# Mutating an antibody Fv against BH2962

The target is the BH2962 protein from Halalkalibacterium halodurans.

Target sequence: MRQLEIIQRWIDENQLVVISLLEDDRKVIGRILHYDSKNRACLVYDDDGKSVHHLALTEIQSIKRTDGMKKGG

Starting design: VH: QVQLVQSGAEVKKPGASVKVSCKASGFTIETNLTHWVRQAPGQRLEWMGWIFAGNDLAIYDAKFQGRVTITRDTSASTAYMELSSLRSEDTAVYYCARYEYGTHAFAVWGQGTLVTVSS VL: DIVMTQSPDSLAVSLGERATINCKSSQSVRSYSGRRYALAWYQQKPGQPPKLLIYWASTRASGVPDRFSGSGSGTDFTLTISSLQAEDVAVYYCKQNVSQGTFGGGTKVEIK

Here is the predicted structure of the unmutated complex.
Amino acid sequence: MRQLEIIQRWIDENQLVVISLLEDDRKVIGRILHYDSKNRACLVYDDDGKSVHHLALTEIQSIKRTDGMKKGG
Amino acid sequence: QVQLVQSGAEVKKPGASVKVSCKASGFTIETNLTHWVRQAPGQRLEWMGWIFAGNDLAIYDAKFQGRVTITRDTSASTAYMELSSLRSEDTAVYYCARYEYGTHAFAVWGQGTLVTVSS
Amino acid sequence: DIVMTQSPDSLAVSLGERATINCKSSQSVRSYSGRRYALAWYQQKPGQPPKLLIYWASTRASGVPDRFSGSGSGTDFTLTISSLQAEDVAVYYCKQNVSQGTFGGGTKVEIK
Repeated sequence: MRQLEIIQRWIDENQLVVISLLEDDRKVIGRILHYDSKNRACLVYDDDGKSVHHLALTEIQSIKRTDGMKKGG
Repeated sequence: QVQLVQSGAEVKKPGASVKVSCKASGFTIETNLTHWVRQAPGQRLEWMGWIFAGNDLAIYDAKFQGRVTITRDTSASTAYMELSSLRSEDTAVYYCARYEYGTHAFAVWGQGTLVTVSS
Repeated sequence: DIVMTQSPDSLAVSLGERATINCKSSQSVRSYSGRRYALAWYQQKPGQPPKLLIYWASTRASGVPDRFSGSGSGTDFTLTISSLQAEDVAVYYCKQNVSQGTFGGGTKVEIK
């Protein structure tokens, strides 16, 4: 419940996020458009690839805001 | 029960604009992507763009960037595609389609709208 | 952009015989979240919108006869109609859904 509330806030704010996948080092930098409750998955617009990904919560390692992704430089 | 119903055929002159509507019934468009695809006579299906109705984000294929505008009216459960500066090459059947999250495919299509551009 | 190339452009097959349609993508169409391929096949008859036949490269959509099957992996995919029926005369399209959607050029299937 609390995780979904945070995801919904990011959807509402059109927040740019970095999504890390469990399977490898792959990352998606994009915006969560919608949480698909039937499939328990995020619909994510990939800003760089200009494409949409349907990412199940069980396949996601983490979702972080990009303002937290900036290197100390 | 779930369907997309498009506006009727149109005849346009070069240089005009056309706006095609796509009304959803049996579902709400706010949580869905609506895609637009066209097909010129005898040619392949050609993707034009999509809109996510929930936040009005529209993305267009580079070929149509600058001439196409995809919009929606969530209170009317309707998406729109407007193509400006029409030329004879824009003569085609224009389709809307609903993206299906679980299959990553289009199971629900509008019936198509023929747009004819002629002098 | 991912380019989808279908072959052949047209195919004439006798009733009851096998029809085989190929689709090749310029890049992998594997989904980000799994090992599934975001590759669909559509059937289109004159004057009608496309009809979904196959999704995830090999899963038949609801109501599609079992004579239709999809296979393939990586960048090479195949739609097979095991025993062609008269109502299968149509144009068949593949489409990737990994990036902004591109269709193959289509394969027209006719009765020989």

All structures and binding effects described here are computed, and none is measured.

## Around Y45 and K50

The first variant is H:L57->F + H:G102->T + L:S31->K + L:Q100->E (H: and L: mark the antibody's sequentially numbered heavy and light chains; target residues have no prefix). Initially H:L57 rests on Y45, H:G102 grazes N39 and H54, L:S31 has no stable partner, and L:Q100 lies against K50, hydrogen-bonding to its backbone.

Predicted affinity is higher, so this becomes the reference, the design that subsequent variants build on and are compared with. H:F57 covers L33 as well as Y45, L:K31 bonds to the V52 backbone, and L:E100 bonds to Y45 while pairing backbones with K50. H:T102 remains peripheral. Together the gains apparently outweigh lost packing by H:Y101 on H34 and D36, and by H:H104 on H54.

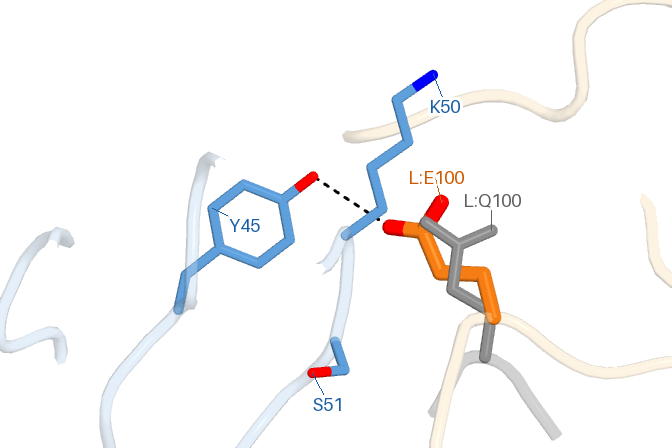
L:Q100->E beside Y45, K50 and S51, with the old side chain gray, the new one orange and target residues blue. Dashes in these pictures mark polar contacts in a single prediction; the text goes by what most predictions agree on, which may be fewer bonds.

Next comes H:I59->G + L:R30->K + L:S33->T + L:E100->R. H:I59 and L:E100 both engage Y45, L:R30 forms a salt bridge with E23, and L:S33 brushes H54 and E59. The set is predicted to weaken binding and is dropped. Those Y45 contacts and the salt bridge vanish, and L:R100 brings positive charge near K50; any of these could be responsible.

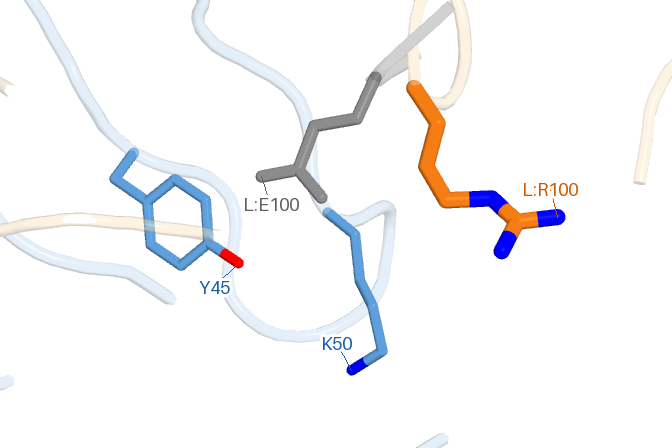
L:E100->R with Y45 and K50.

## H54 and the polar rim

In H:Y101->H + L:S33->R, the outgoing tyrosine lies against L43 and H54, while the serine only skims the target. The pair is predicted to be harmless, and the reference stands. Histidine preserves the ring's packing, L:R33 makes a salt bridge with E59, and H:Y99 settles against V52. An exposed ion pair may barely repay the cost of shedding water.

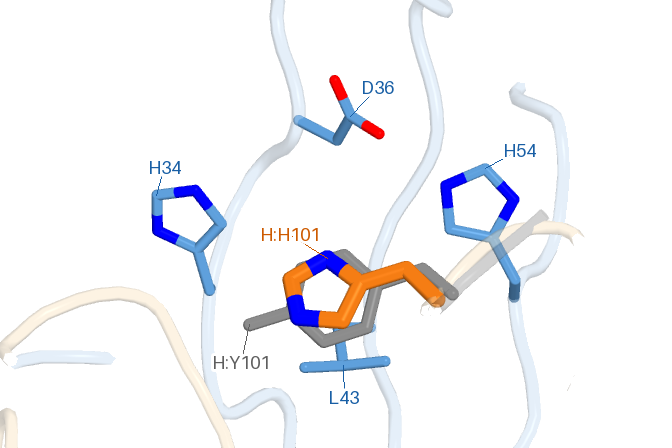
H:Y101->H among H34, D36, L43 and H54.

H:T102->H + L:S99->D alters residues in light contact, the first with N39 and H54, the second with G49, K50 and S51. The calculation disfavors it. H:H102 gains nothing and L:D99 loses touch with G49, although H:Y99 again meets V52. A second carboxylate beside L:E100 might be costly, but the contacts give no clear explanation.

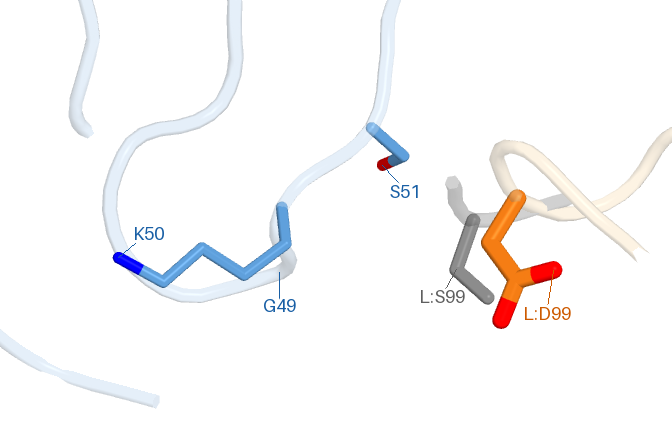
L:S99->D near G49, K50 and S51.

## The hydrophobic face and its surroundings

H:F52->I + H:Y99->L replaces a ring that spans L33, H34 and L43 and another that just reaches V52. Predicted affinity is far lower, and the complex cannot be modelled reliably. I suspect that isoleucine cannot cover the broad patch under H:F52, though this variant does not separate the mutations.

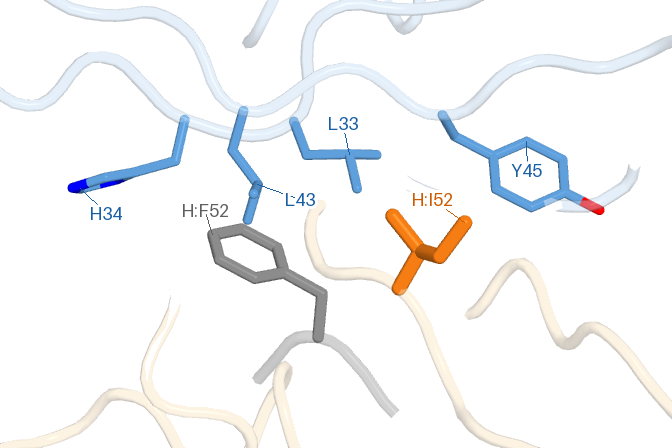
H:F52->I with L33, H34, L43 and Y45.

L:N97->S changes a single residue that makes no lasting contact with the target. Predicted binding is essentially unchanged, so asparagine stays. The serine finds no partner either.

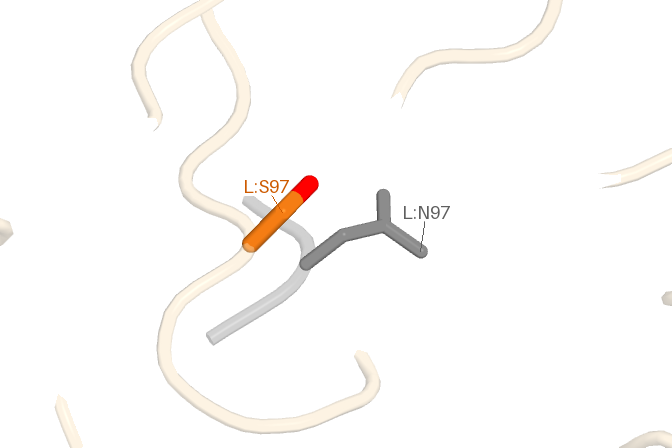
L:N97->S, with no target residue near enough to draw.

L:K31->H exchanges the lysine that hydrogen-bonds to the V52 backbone. It is predicted to be harmful and is not kept. Histidine has no consistent contact, which suggests that it gives up the bond and supplies nothing in return.

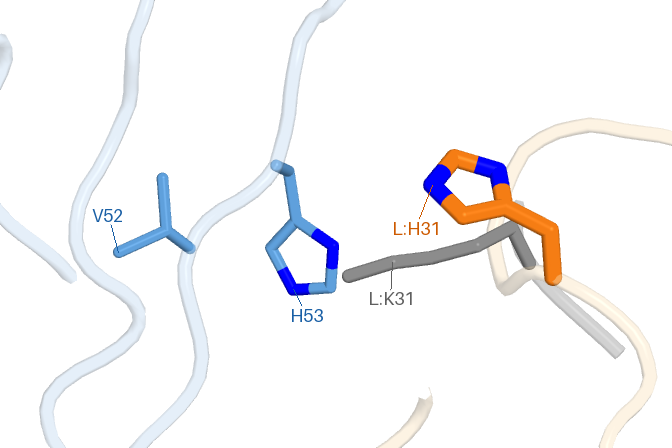
L:K31->H beside V52 and H53.

The next variant combines H:L33->I + H:A58->T + L:G34->M + L:V98->A. H:L33 sits against V52, the L:V98 backbone bonds to S51, and the other two are free of the target. It outperforms the reference in silico and replaces it.

H:I33 now spans L43 and V52, H:Y99 closes on V52, and L:M34 grazes E59, while L:A98 loses the S51 bond. A closer fit of branched isoleucine to the nonpolar strand surface is plausible, but the credit belongs to the whole set.

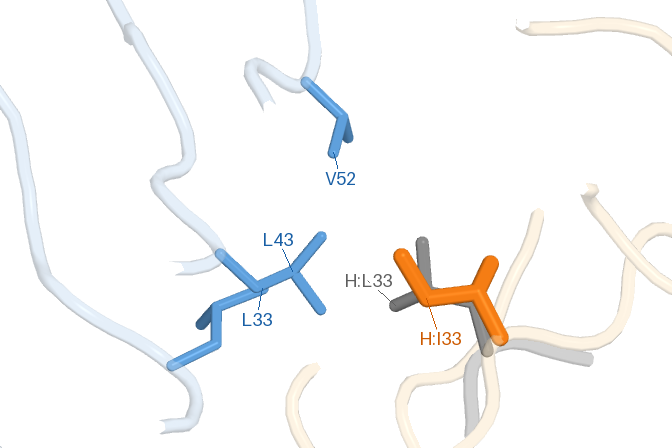
H:L33->I facing the target's L33, L43 and V52.

H:W50->F + H:F52->I + H:F57->M + L:Y32->V changes four aromatics. The heavy-chain rings collectively cover L33, H34, L43, Y45 and V52; L:Y32 lies against L21, H53 and L55 and hydrogen-bonds with R26 and H54. The calculation strongly disfavors this variant and yields no trustworthy binding geometry. Probably too much flat packing surface disappears at once.

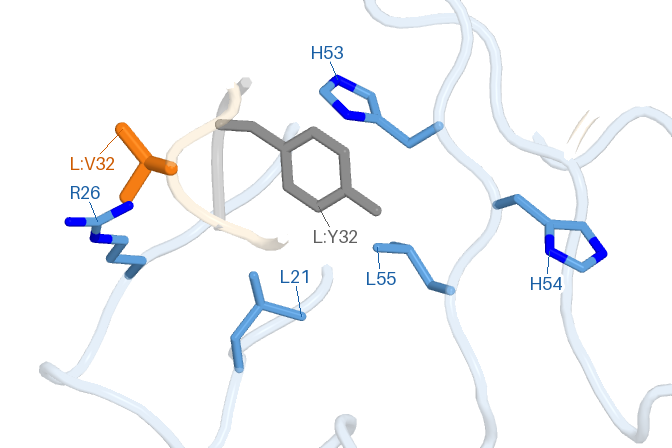
L:Y32->V laid onto the reference pose, with L21, R26, H53, H54 and L55.

## CDR-L1 and the strand through H53

H:F52->Y + L:S33->Y adds a hydroxyl to the ring over L33, H34 and L43, and enlarges a serine loosely touching L21, E23, R26, L55 and E59. Predicted affinity stays level, and neither mutation is adopted.

H:Y52 retains the packing and hydrogen-bonds to H34. L:Y33 bonds to H53 and the H54 backbone and leans on H53 and L55, but L:Y32 loses that same packing. The neighboring tyrosines appear largely to trade roles.

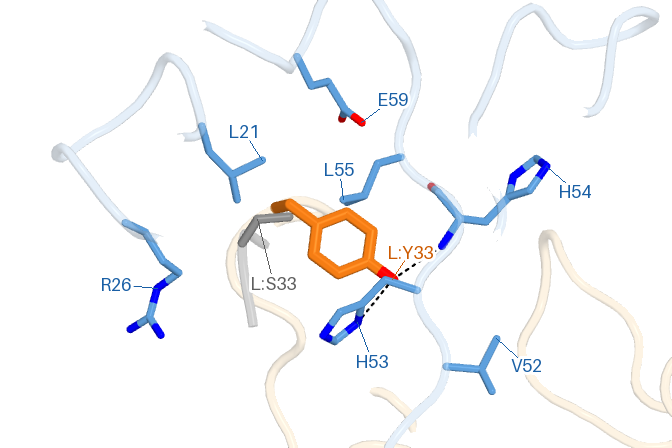
L:S33->Y with nearby residues including H53, H54, L55 and E59.

In H:Y99->L + L:K31->L, both old residues engage V52, the tyrosine by packing and the lysine through its bond to the backbone. The pair is predicted to strengthen binding and becomes the reference.

The leucines touch the target only lightly. However, H:H104 now lies against V52 and bonds to its backbone, and L:S33 bonds to H53, as L:Y32 leaves H53 and L55. The benefit may be indirect: unlike with L:K31->H, another residue takes over the V52 backbone.

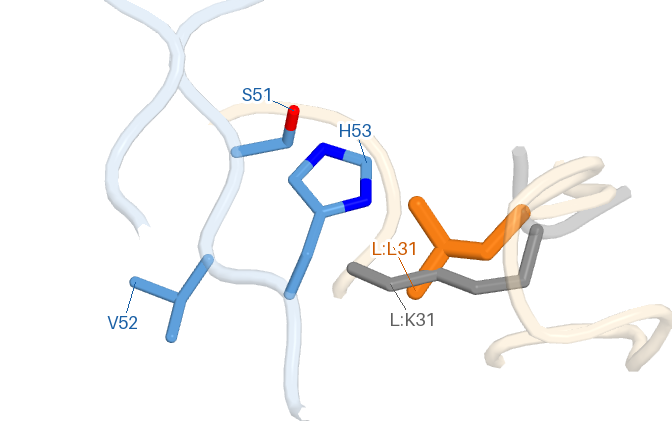
L:K31->L alongside S51, V52 and H53.

L:Y32->S + L:S33->V replaces a tyrosine that now only brushes R26 and the serine bonded to H53. This underperforms in silico. Valine contacts V28 and H53 and its backbone bonds to R26, but its side chain cannot hydrogen-bond to H53. That loss may contribute, along with lost H:H104 packing on V52 and a broken bond from L:S99 to the G49 backbone.

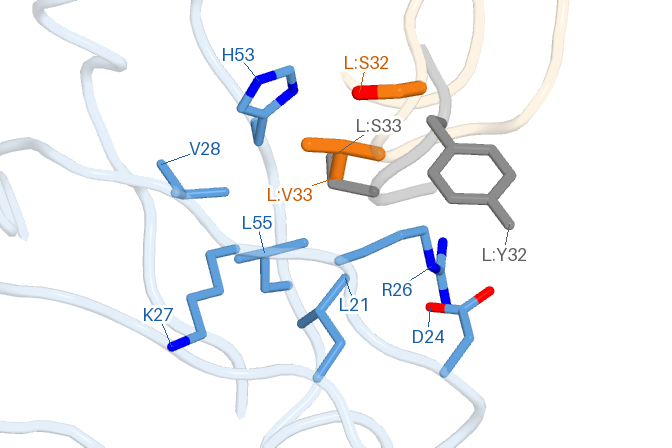
L:Y32->S + L:S33->V near L21, R26, V28 and H53.

## The G49 turn and the adjoining sheet

Next is H:L99->T + L:M34->G + L:A98->G + L:S99->N. In the reference, H:L99 skims V52, L:M34 rests on H54, L:A98 grazes G49 through S51, and L:S99 bonds to the G49 backbone. The combination is predicted to be very harmful.

The antibody shifts, losing that H54 packing and G49 bond, plus the links from H:I33 to L43, L:S33 to H53 and L:R35 to D24. L:G98 does gain a backbone bond to S51. The two glycines may loosen the loops that position these contacts.

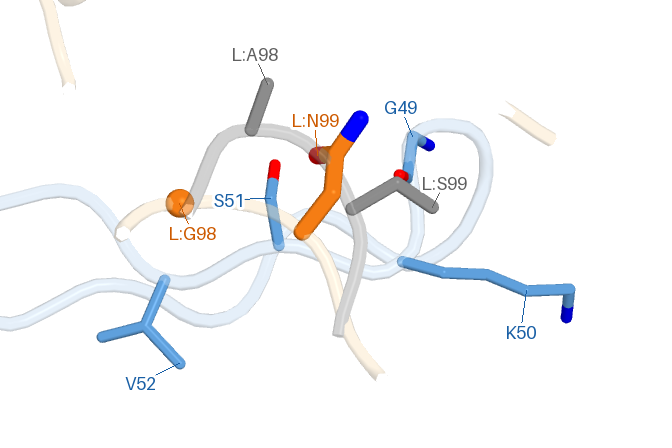
L:A98->G + L:S99->N beside G49, K50, S51 and V52.

H:F52->G + H:F57->W + H:T102->Q + L:S33->V involves the phenylalanines sharing L33, a threonine at the edge of N39 and H54, and the serine on H53. Predicted binding is much weaker, with no dependable placement of the antibody. A larger ring at H:57 seemingly cannot make up for deleting the H:52 side chain, though the other mutations may also cost something.

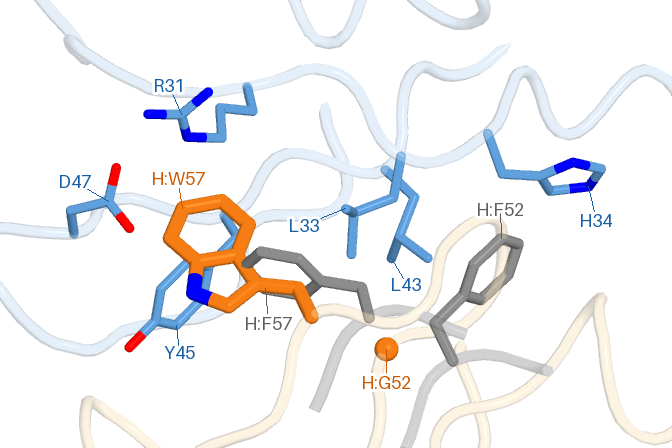
H:F52->G + H:F57->W laid onto the reference pose, near L33, H34, L43 and Y45.

With H:I33->T + H:F57->L + H:Y101->F + L:Y32->F, the old heavy-chain residues cover L43 and V52, L33 and Y45, and L43 and H54, respectively; L:Y32 just reaches R26. The variant underperforms by a wide margin in silico.

In a shifted complex, H:T33 scarcely meets V52, H:L57 and H:W50 miss L33, H:F52 leaves H34, and H:F101 trades H54 for V52. L:F32 gains packing around L21, V28 and H53, apparently too little to offset the eroded heavy-chain patch.

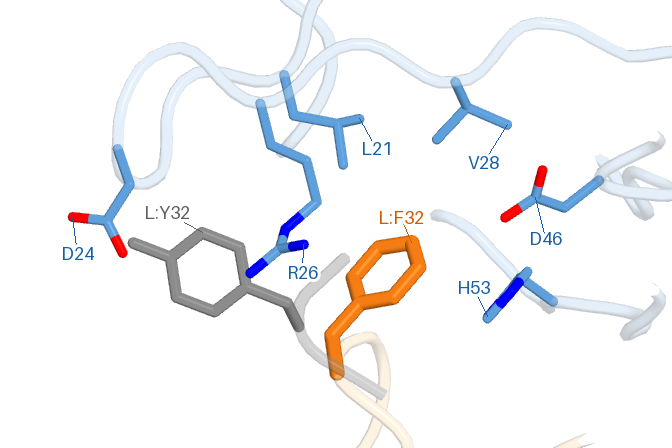
L:Y32->F near L21, R26, V28 and H53.

L:N97->S returns on the current reference, where the asparagine still has no stable target partner. This time it is predicted to be helpful and is kept. Serine adds no contact and H:H104 loses its packing on V52, so the contacts do not explain the gain. The effect seems to depend on the surrounding sequence.

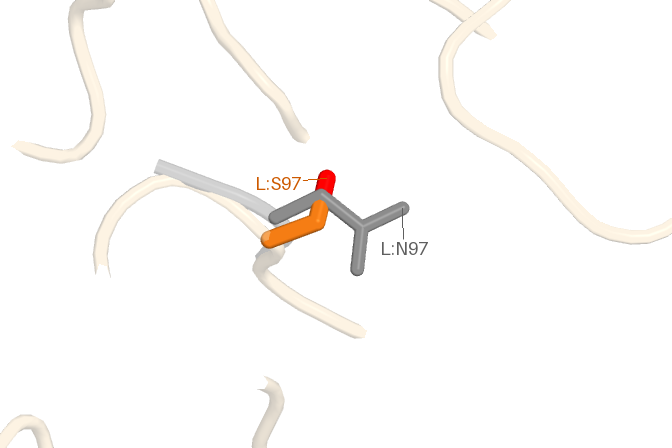
L:N97->S, with no target residue within drawing range.

## The interface as a whole

That variant is the best overall, with predicted binding far better than the starting design's. It carries H:L33->I + H:L57->F + H:A58->T + H:Y99->L + H:G102->T + L:S31->L + L:G34->M + L:N97->S + L:V98->A + L:Q100->E.

Final design: VH: QVQLVQSGAEVKKPGASVKVSCKASGFTIETNITHWVRQAPGQRLEWMGWIFAGNDFTIYDAKFQGRVTITRDTSASTAYMELSSLRSEDTAVYYCARLEYTTHAFAVWGQGTLVTVSS VL: DIVMTQSPDSLAVSLGERATINCKSSQSVRLYSMRRYALAWYQQKPGQPPKLLIYWASTRASGVPDRFSGSGSGTDFTLTISSLQAEDVAVYYCKQSASEGTFGGGTKVEIK

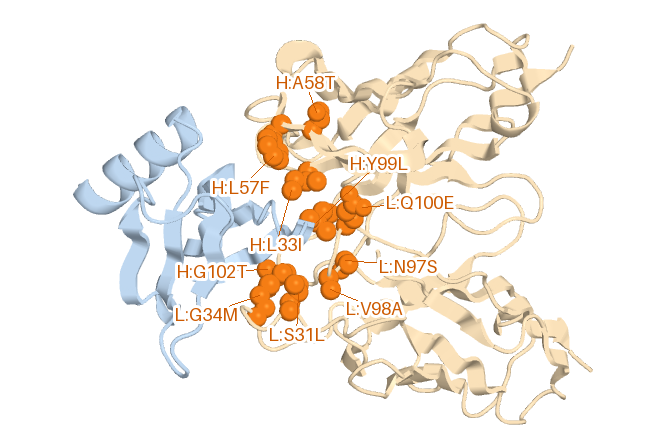
The final complex, with the target pale blue, the binder pale orange and side chains that differ from the start as orange spheres.

The predictions favor broad nonpolar coverage of L33, H34, L43, Y45 and V52. That means aromatics at H:50, H:52 and H:57, isoleucines at H:33 and H:59, and a ring at H:101 over L43 and H54. Tyrosine at H:52 and histidine at H:101 appear tolerated.

Around this patch, they favor partners for exposed backbone: H:H104 at V52, L:S99 at G49 and L:E100 at K50. In CDR-L1, L:S33 offers a hydrogen bond to H53, L:M34 supplies packing against H53 and H54, and L:R35 pairs with acidic E23 and D24.

Most mutations come in groups, so the warnings are inferences. The calculations argue against stripping aromatics from CDR-H2, making H:33 polar, putting arginine beside K50, replacing L:S99 with aspartate or asparagine, and cutting packing residues back to glycine.